# Fitting an antibody to a helix-and-loop site

How does an antibody grip a surface that mixes greasy side chains, acidic groups and exposed backbone? It must cover the nonpolar patches while repaying each polar group for the water it loses. That is the problem posed by this site on a phage-related protein from Hyphomicrobiales.

Target sequence: MLKIAHLLKIIDAYRIATGLTDSSVSTYVFNSGKRICNLRKGRGIEVKTFNHAFYWFSDHWPEGVQWPSDIPRPSLKEESVPLSTKALKQQHQQPGRVYGTDSRTN

Starting antibody Fv: VH: QVQLVQSGAEVKKPGSSVKVSCKASGGRLSKSLISWVRQAPGQGLEWMGGIFPMHANTNYAQKFQGRVTITADESTSTAYMELSSLRSEDTAVYYCARLIVLGAYDKYLDVWGQGTMVTVSS VL: QSVLTQPPSVSGAPGQRVTISCTGGNSYIGAVYYVHWYQQLPGAAPKLLIYGNTNRASGVPDRFSGSQSGTSASLAITGLQADDEADYYCQSAGSSGWVLFFGGGTQLTVL

Folding the sequences together gives this model.
């Protein structure tokens, strides 16, 4: 199960590779320069926005940069092929918030 | 596999500028981290700067800050390095190379262009 | 003050083993973690040999090997061949941006 700590680890790896600031990455991913700063402060994030971020990083990941090995990388094909949308629609229609509480790095 | 092909040799006068091109093939330039390294005749390698074309963000060595501009054109899969206010000590071979990043202290250049000789003389 | 120090030259006879050292400087950051090695044949661009201290790049024969201990790294070349005559550079990285630090280079002569 993906957690906020996993997303922050992806963000940190992306910043190391690209030299970008939290504010710049936050703007590119979320259209808001403060989202990543708020995540680091322990604020929640809507589940739809959280899931979108993982796909965004997978799709924009630089060549020759290691994706963190303990975090599943979403397939670009997965977003295009649900035969049944009922479970996906319920997830999108009733978004929960995901809160970063665990410092584990697995 | 990614290949980097650079523009040809140039002879420049002091005070002028040079713009070296680096065309990528076999991969997407937009997702490639590109560095520029120079080598004066008979001397070692010196990192100048780099670019991530996807966001056009750059990083320059302090020695070249203010004189170097690195750009990229995704439509032609080409990166550029422009060095201004040329002096005789800027005579060197200029290389572009793809940067691989495995961690904060674990970065290296896996694919190099063939080099572009720039000679600065009056 | 160089970040990475290499001997200016080394030599060996065909079939012999040579090593090239690469040592971190006083104000160095990053040199002790990961060292990479490049071969530059006369008139050619540098070519990656070893990355991450010990990993051979694709197509590099196993007679080339890298090692690291403390503030020092070494490139070992066994079974020397005439075609090994080249300049060899070690390289490390800084923590910020994409800054790379190169050693001064070592000229290998095969006698």
């Amino acid at each position: 199960m993906l957690k906020i700590a996993h997303l922050l680890k992806i963000i940190d790896a992306y910043r190391i590779a690209t030299g970008l600031t939290d504010s710049s990455v936050s703007t590119y991913v979320f259209n808001s320069g403060k989202r990543i700063c708020n995540l680091r402060k322990g604020r929640g994030i809507e589940v739809k926005t959280f899931n979108h971020a993982f796909y965004w990083f997978s799709d924009h990941w630089p060549e020759g940069v290691q994706w963190p090995s303990d975090i599943p990388r979403p397939s670009l094909k997965e977003e295009s092929v649900p035969l049944s949308t009922k479970a996906l629609k319920q997830q999108h229609q009733q978004p929960g918030r995901v809160y970063g509480t665990d410092s584990r790095t697995n | 596999q990614v290949q980097l092909v650079q523009s040809g040799a140039e002879v420049k006068k002091p005070g002028s500028s040079v713009k070296v091109s680096c065309k990528a093939s076999g991969g997407r330039l937009s997702k490639s981290l590109i560095s520029w390294v120079r080598q004066a005749p008979g001397q070692g390698l010196e990192w100048m700067g780099g670019i991530f074309p996807m966001h056009a963000n750059t990083n320059y060595a302090q020695k070249f800050q203010g004189r170097v501009t690195i750009t990229a054109d995704e439509s032609t899969s080409t990166a550029y390095m422009e060095l201004s206010s040329l002096r005789s000590e800027d005579t060197a071979v200029y290389y572009c190379a793809r940067l691989i990043v495995l961690g904060a202290y674990d970065k290296y250049l896996d694919v190099w262009g063939q080099g572009t000789m720039v000679t600065v003389s009056s | 003050q160089s970040v990475l120090t290499q001997p200016p030259s080394v030599s060996g006879a065909p079939g012999q083993r040579v090593t090239i050292s690469c040592t971190g400087g006083n104000s160095y950051i990053g040199a002790v973690y990961y060292v990479h090695w490049y071969q530059q044949l006369p008139g050619a661009a540098p070519k990656l040999l070893i990355y991450g201290n010990t990993n051979r790049a694709s197509g590099v024969p196993d007679r080339f090997s890298g090692s690291q201990s403390g503030t020092s790294a070494s490139l070992a070349i066994t079974g020397l061949q005439a075609d090994d005559e080249a300049d060899y550079y070690c390289q490390s990285a800084g923590s910020s941006g994409w800054v790379l630090f190169f050693g001064g280079g070592t000229q290998l002569t095969v006698l």

The structures here are computed, so every binding effect is a prediction, not a measurement. Antibody residues are marked HC (heavy chain) or LC (light chain), and unmarked residues are the target's. Numbering is sequential along each chain. Each mutant is built on and compared with the incumbent, the best design so far.

## 1. HC Lys31Asn + Ser32Asn

In CDR-H1, HC Lys31 hydrogen-bonds to the backbones of target Asp59 and Glu63 and rests against Glu63, to which HC Ser32 also bonds. Is a pair of asparagines an upgrade?

No, a predicted downgrade. HC Asn31 keeps only the backbone bond to Glu63, HC Asn32 touches that residue without bonding, and the salt bridge from HC Arg98 to Glu63 disappears. Neutral amides probably serve this acidic patch less well.

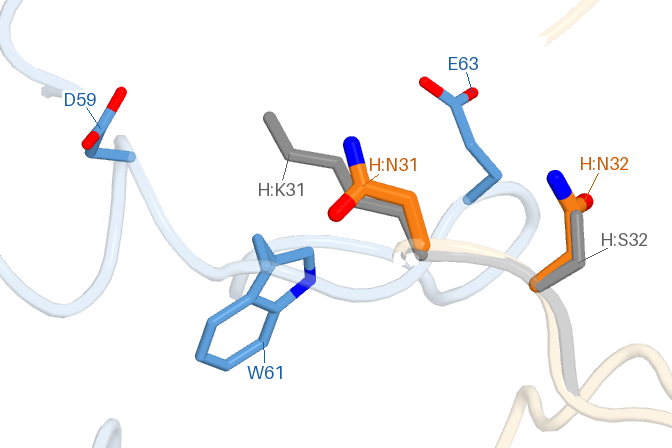
HC Lys31Asn + Ser32Asn near Asp59, Trp61 and Glu63, with old side chains gray, new ones orange and target residues blue. Here and below, any dashes link polar atoms that lie close in one sampled model; the text follows the consensus of the predictions, so the two can differ.

## 2. HC Asn57Phe + Ile100Asp

HC Asn57, in CDR-H2, bonds to the Thr18 backbone and touches Leu20, while HC Ile100, in CDR-H3, lies against Gly64. Do these mutations affect binding?

They seem to: predicted binding weakens sharply, and no reliable pose emerges. Phenylalanine has no side-chain hydrogen bond to offer, and aspartate brings charge to a nonpolar contact. Either could be responsible.

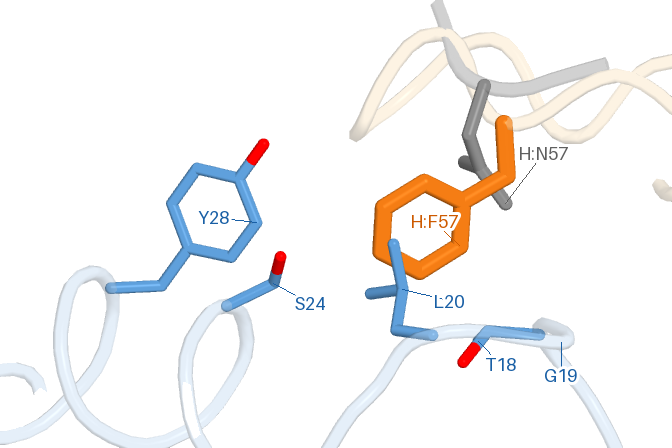
HC Asn57Phe overlaid on the earlier pose, near Thr18, Gly19 and Leu20.

## 3. HC Ile100Val

Valine would shorten the side chain covering Gly64 by one carbon. Any binding penalty?

None is predicted, and no bonus either. HC Val100 still reaches Gly64, so the extra carbon appears dispensable. The starting design remains the incumbent.

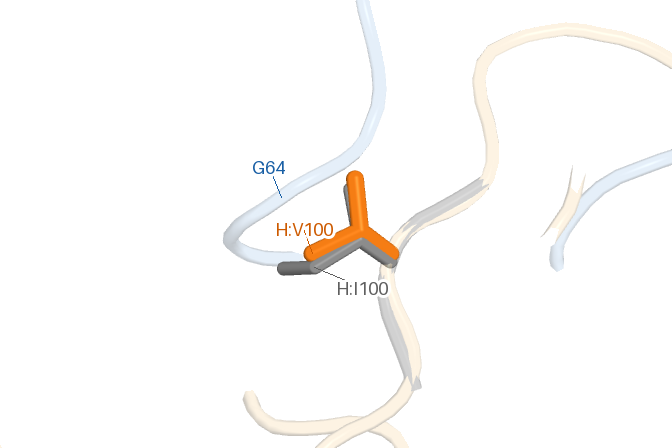
HC Ile100Val beside Gly64.

## 4. LC Gly97Tyr

LC Gly97, in CDR-L3, only grazes Ile16. Does a tyrosine here weaken or strengthen the grip?

It strengthens the modeled grip, and this mutant becomes the incumbent. The ring settles against Thr18 and Gly19, plausibly covering surface that glycine left open.

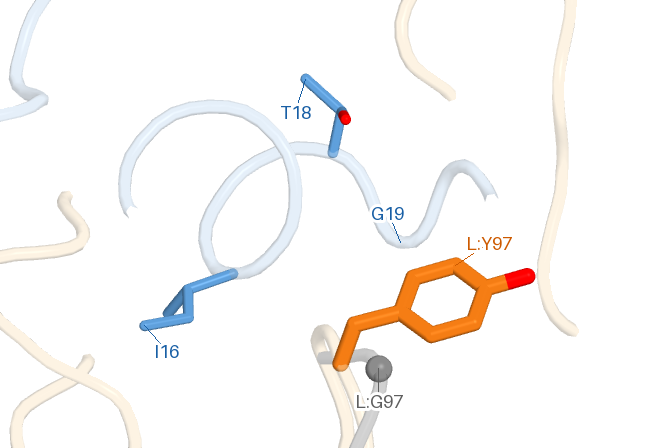
LC Gly97Tyr with Ile16, Thr18 and Gly19.

## 5. LC Tyr97Gly + Trp98Met

LC Tyr97 rests on Thr18 and Gly19, while LC Trp98 bonds to the Ala17 backbone and presses on Thr18. If we restore glycine and exchange the tryptophan for methionine, do we improve on the incumbent?

Yes, a predicted improvement, and it carries forward. LC Met98 merely brushes Ala17 and Thr18, but LC Gly97 now bonds backbone to backbone with Ile16. HC Leu33 gains contact with Ala17, HC His55 with Tyr14, and HC Val101 with Val65, although HC Ser32 loses its Glu63 bond and HC His55 leaves Leu20.

The only net change from the start is LC Trp98Met. Removing the bulky ring may let the surrounding loops seat more closely.

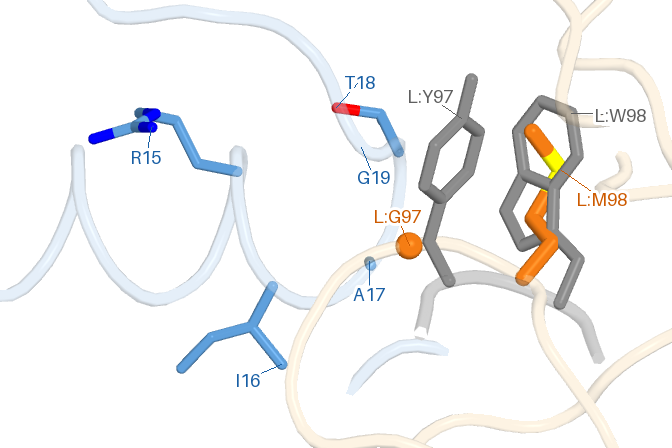
LC Tyr97Gly + Trp98Met along the target stretch from Arg15 to Gly19.

## 6. HC Leu33Phe + Ile100Gly

HC Leu33 sits against Ala17 and Pro62, and HC Ile100 covers Gly64. Does enlarging one and stripping the other improve or spoil binding?

It badly spoils predicted binding. HC Phe33 meets Thr18 instead, HC Gly100 hardly reaches Gly64, and HC Val101 loses a backbone bond to Gln66. An oversized ring, a loosened CDR-H3 or both may be shifting the fit.

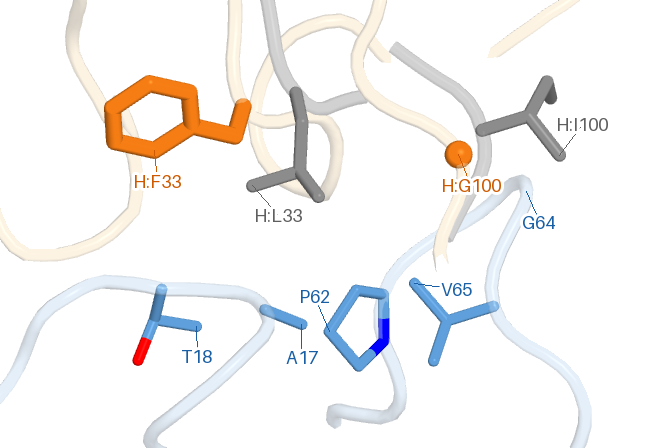
HC Leu33Phe + Ile100Gly near Ala17, Thr18, Pro62 and Gly64.

## 7. HC Phe52Met + LC Gly97Glu

HC Phe52 lies against Thr18 and Pro62, and LC Gly97 makes its backbone bond with Ile16. Are methionine and glutamate an upgrade?

No, a steep predicted downgrade, without a trustworthy pose. Rings often sit well on proline, so the phenylalanine may be missed. Alternatively, glutamate's charge may be unwelcome so near the target backbone.

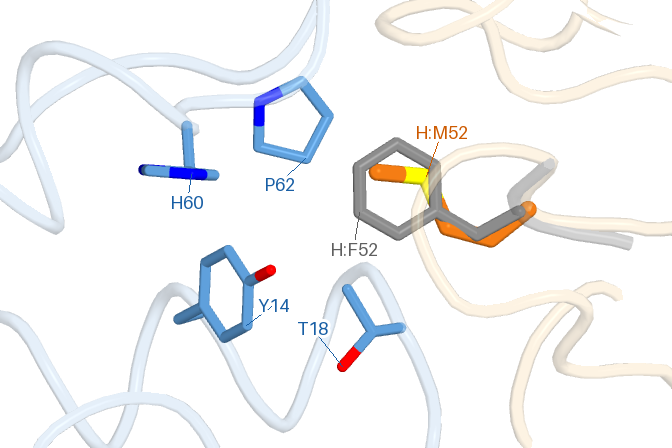
HC Phe52Met near Tyr14, Thr18, His60 and Pro62.

## 8. HC His55Tyr + Val101Ile

HC His55 bonds to Tyr14 and nestles among Tyr14, Tyr28 and Trp56. HC Val101 touches Ala17 and Val65 while its backbone pairs with Gly64 and Gln66. Does modestly enlarging both affect binding?

It seems to: predicted binding falls steeply, and the complex cannot be placed with confidence. Perhaps at least one of these positions has no room to spare.

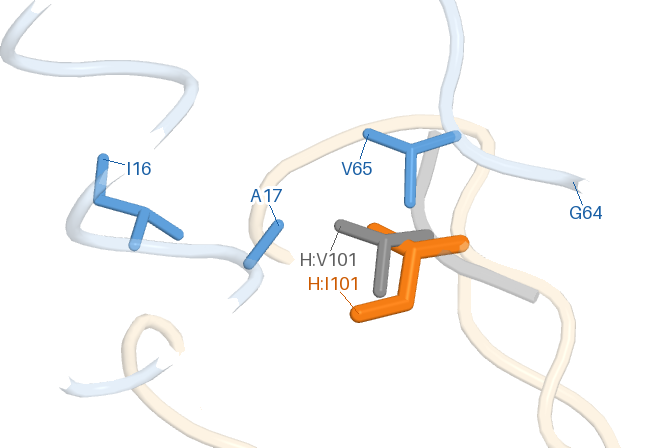
HC Val101Ile near Ile16, Ala17, Gly64 and Val65.

## 9. HC Asn59Tyr + Val101Arg

HC Asn59 skims Thr18 and Gly19, while HC Val101 occupies its place against Ala17 and Val65. Any penalty from tyrosine and arginine?

Yes, a heavy predicted penalty, again with no dependable pose. A long, charged arginine looks ill suited to that small nonpolar space, though the tyrosine may contribute.

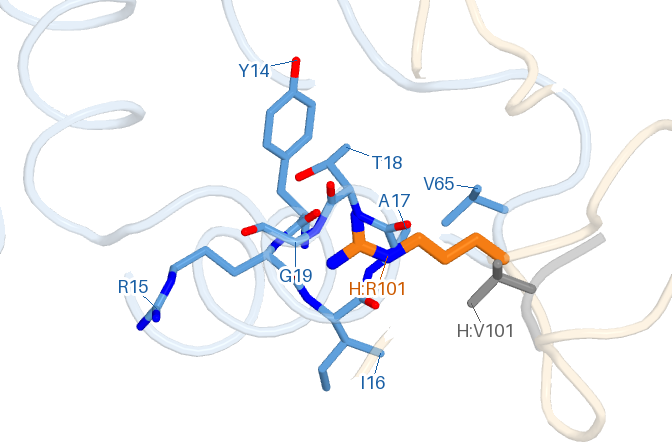
HC Val101Arg overlaid on the earlier pose, near Ile16, Ala17, Thr18 and Val65.

## 10. HC Leu33Tyr + Ala104Met

HC Leu33 contacts Ala17 and Pro62, and HC Ala104, in CDR-H3, contacts Ile16. Do larger side chains weaken or strengthen the grip?

They greatly weaken it in the model. HC Met104 still meets Ile16, but HC Tyr33 only grazes Ala17 and Thr18. HC Val101 loses Val65 and its backbone bonds to Gly64 and Gln66. Added bulk at either position may be prying CDR-H3 off the target loop.

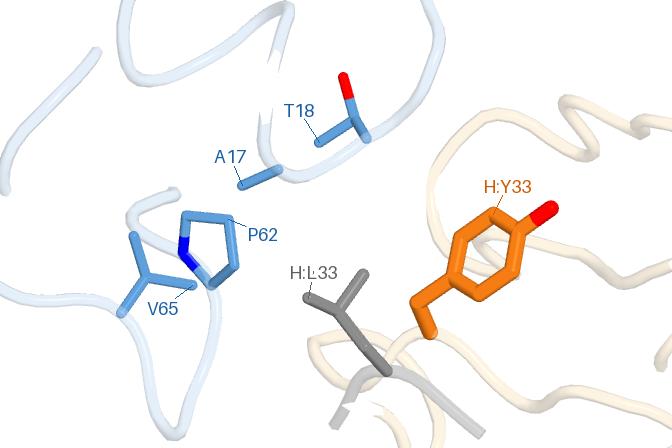
HC Leu33Tyr near Ala17, Thr18, Pro62 and Val65.

## 11. HC Ser30Arg + LC Ser96Ile

HC Ser30 has no lasting target contact, and LC Ser96 brushes Arg15, Ile16 and Gly19. Does this mutant improve on the incumbent?

Yes, a predicted improvement, and both mutations carry forward. LC Ile96 packs against Ile16, HC Arg30 lightly touches His60, and HC His55 regains Leu20. Pairing isoleucines buries nonpolar surface, while arginine may suit the nearby acidic residues. We cannot divide the credit.

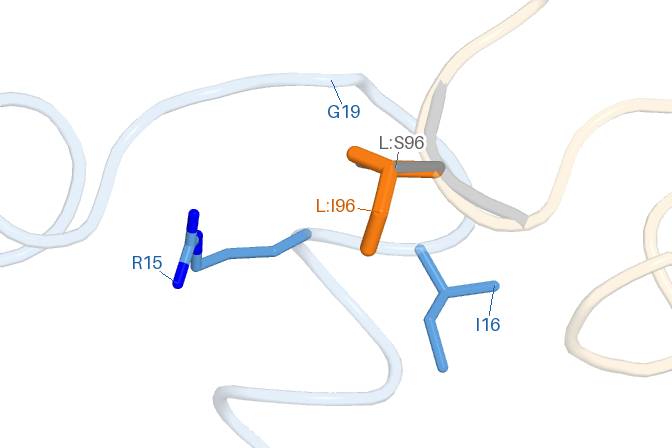
LC Ser96Ile with Arg15, Ile16 and Gly19.

## 12. HC Ser32Ala + Leu33Gly

HC Ser32 now just skims Glu63, while HC Leu33 still meets Ala17 and Pro62. Does trimming both improve or spoil binding?

It severely spoils predicted binding. Both new residues only graze Glu63. HC Phe52 picks up Ala17 and Val65, and HC Arg98 recovers its Glu63 salt bridge, but these apparently cannot make up for the changes, of which the missing leucine is the likelier cost.

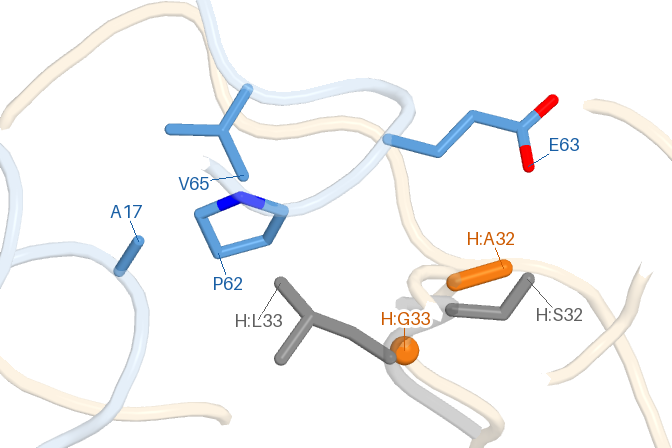
HC Ser32Ala + Leu33Gly near Ala17, Pro62, Glu63 and Val65.

## 13. HC Asn59Asp

HC Asn59 makes only glancing contact with Thr18 and Gly19. Is its charged counterpart an upgrade?

No, more of a predicted sidegrade, so the incumbent stays. HC Asp59 has no steady target contact and probably remains in water. LC Ile96 also slips off Ile16 without evident cost, which cautions against leaning too hard on that contact.

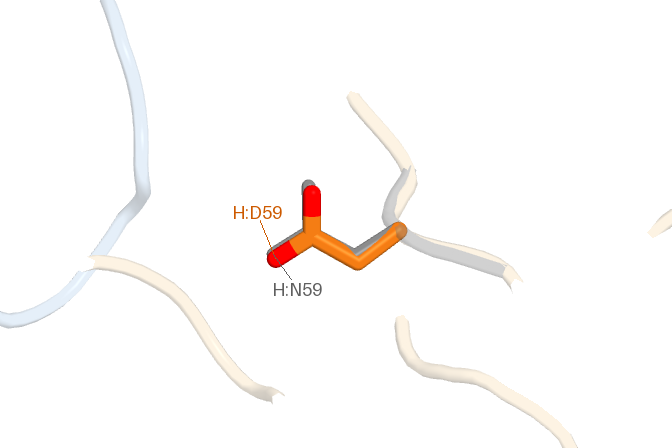
HC Asn59Asp with the old binder overlaid on the new pose and no target residue near enough to draw.

## 14. HC Leu33Ile + Ala104Pro

HC Leu33 touches Ala17 and Pro62, and HC Ala104 touches Ile16. Do isoleucine and proline affect binding?

They don't appear to in the model, and neither is kept. Both preserve those contacts, and LC Met98 settles onto Thr18. Compact nonpolar replacements seem to do the same job.

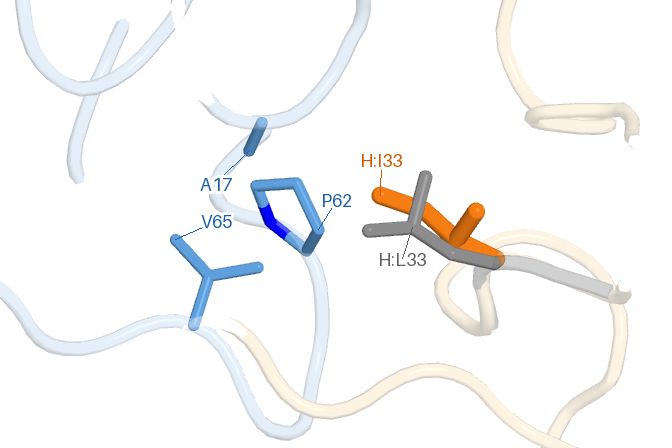
HC Leu33Ile near Ala17, Pro62 and Val65.

## 15. HC His55Gly + Arg98Ile

HC His55 bonds to Tyr14 within a cluster of Tyr14, Leu20, Tyr28 and Trp56, whereas HC Arg98 hardly reaches Glu63. Any penalty from glycine and isoleucine?

Yes, a large predicted one. HC Gly55 retains only a faint touch on Tyr28, HC Ile98 has no stable contact, and HC Leu33 loses Ala17. Emptying the aromatic cluster is the likelier cause, though a positive charge near Glu63 goes too.

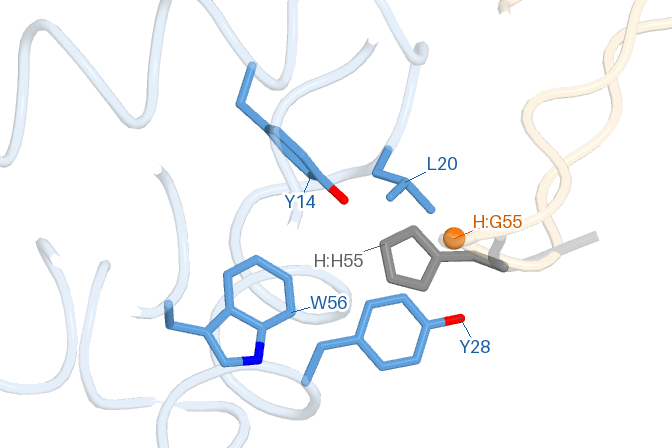
HC His55Gly among Tyr14, Leu20, Tyr28 and Trp56.

## 16. HC Met54Ser

HC Met54, in CDR-H2, lies against His60. Does serine weaken or strengthen the grip?

It weakens the predicted grip. HC Ser54 makes no lasting target contact, and HC Leu33 loses Ala17. Serine is presumably too short and polar to cover the histidine ring.

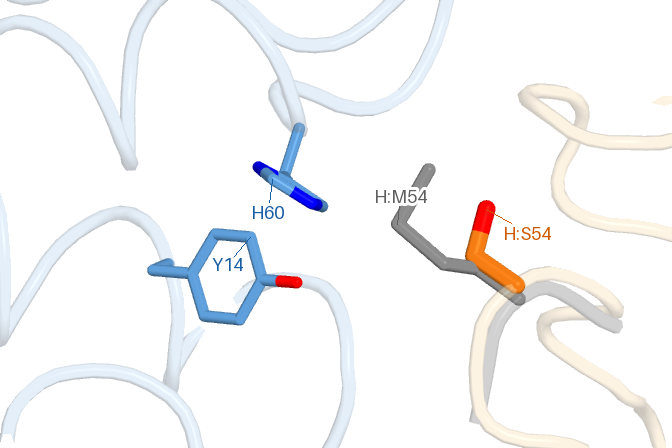
HC Met54Ser near Tyr14 and His60.

## 17. HC Leu33Ile

Now change only the leucine that meets Ala17 and Pro62. Does isoleucine improve on the incumbent?

No, the two are predicted to be roughly equal, and leucine stays. HC Ile33 keeps the same partners, while LC Met98 gains Thr18 and LC Ile96 loses Ile16. Size and nonpolar character seem to matter more here than branching.

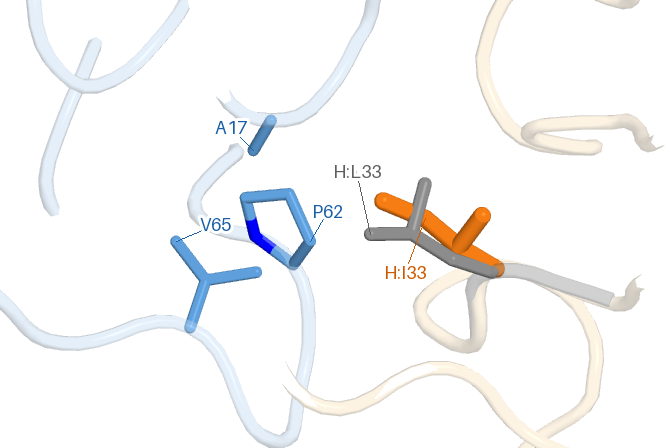
HC Leu33Ile beside Ala17, Pro62 and Val65.

## What does this target want?

The best design is mutant 11, which differs from the start by HC Ser30Arg + LC Ser96Ile + LC Trp98Met. Its interface is confidently modeled, and its predicted binding is far better than the starting design's.

Final antibody Fv: VH: QVQLVQSGAEVKKPGSSVKVSCKASGGRLRKSLISWVRQAPGQGLEWMGGIFPMHANTNYAQKFQGRVTITADESTSTAYMELSSLRSEDTAVYYCARLIVLGAYDKYLDVWGQGTMVTVSS VL: QSVLTQPPSVSGAPGQRVTISCTGGNSYIGAVYYVHWYQQLPGAAPKLLIYGNTNRASGVPDRFSGSQSGTSASLAITGLQADDEADYYCQSAGSIGMVLFFGGGTQLTVL

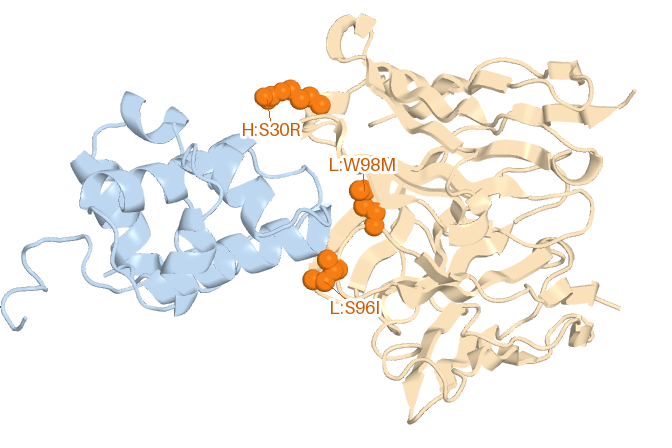
The final complex, with the target pale blue, the binder pale orange and side chains that differ from the start as orange spheres.

The predictions favor a closely fitted heavy-chain core. That means leucine or isoleucine at HC 33 against Ala17 and Pro62, HC Phe52 against Thr18 and Pro62, a long nonpolar HC Met54 on His60, and HC His55 bonding to Tyr14 in the aromatic cluster. CDR-H3 suits compact nonpolar residues: isoleucine or valine at HC 100, valine at HC 101, and alanine or proline at HC 104.

They also favor satisfying the exposed target backbone, with HC Lys31 at Asp59 and Glu63, HC Asn57 at Thr18, HC Val101 at Gly64 and Gln66, and HC Lys107 and LC Gly97 at Ile16. The gains come around that core, from methionine in place of LC Trp98 and from HC Arg30 together with LC Ile96.

The predictions disfavor rings or glycine at HC 33, larger residues at HC 101, shrinking HC 54 or HC 55, and new charges at close contacts. Most of those warnings come from paired mutations, so the blame on any one position is an inference.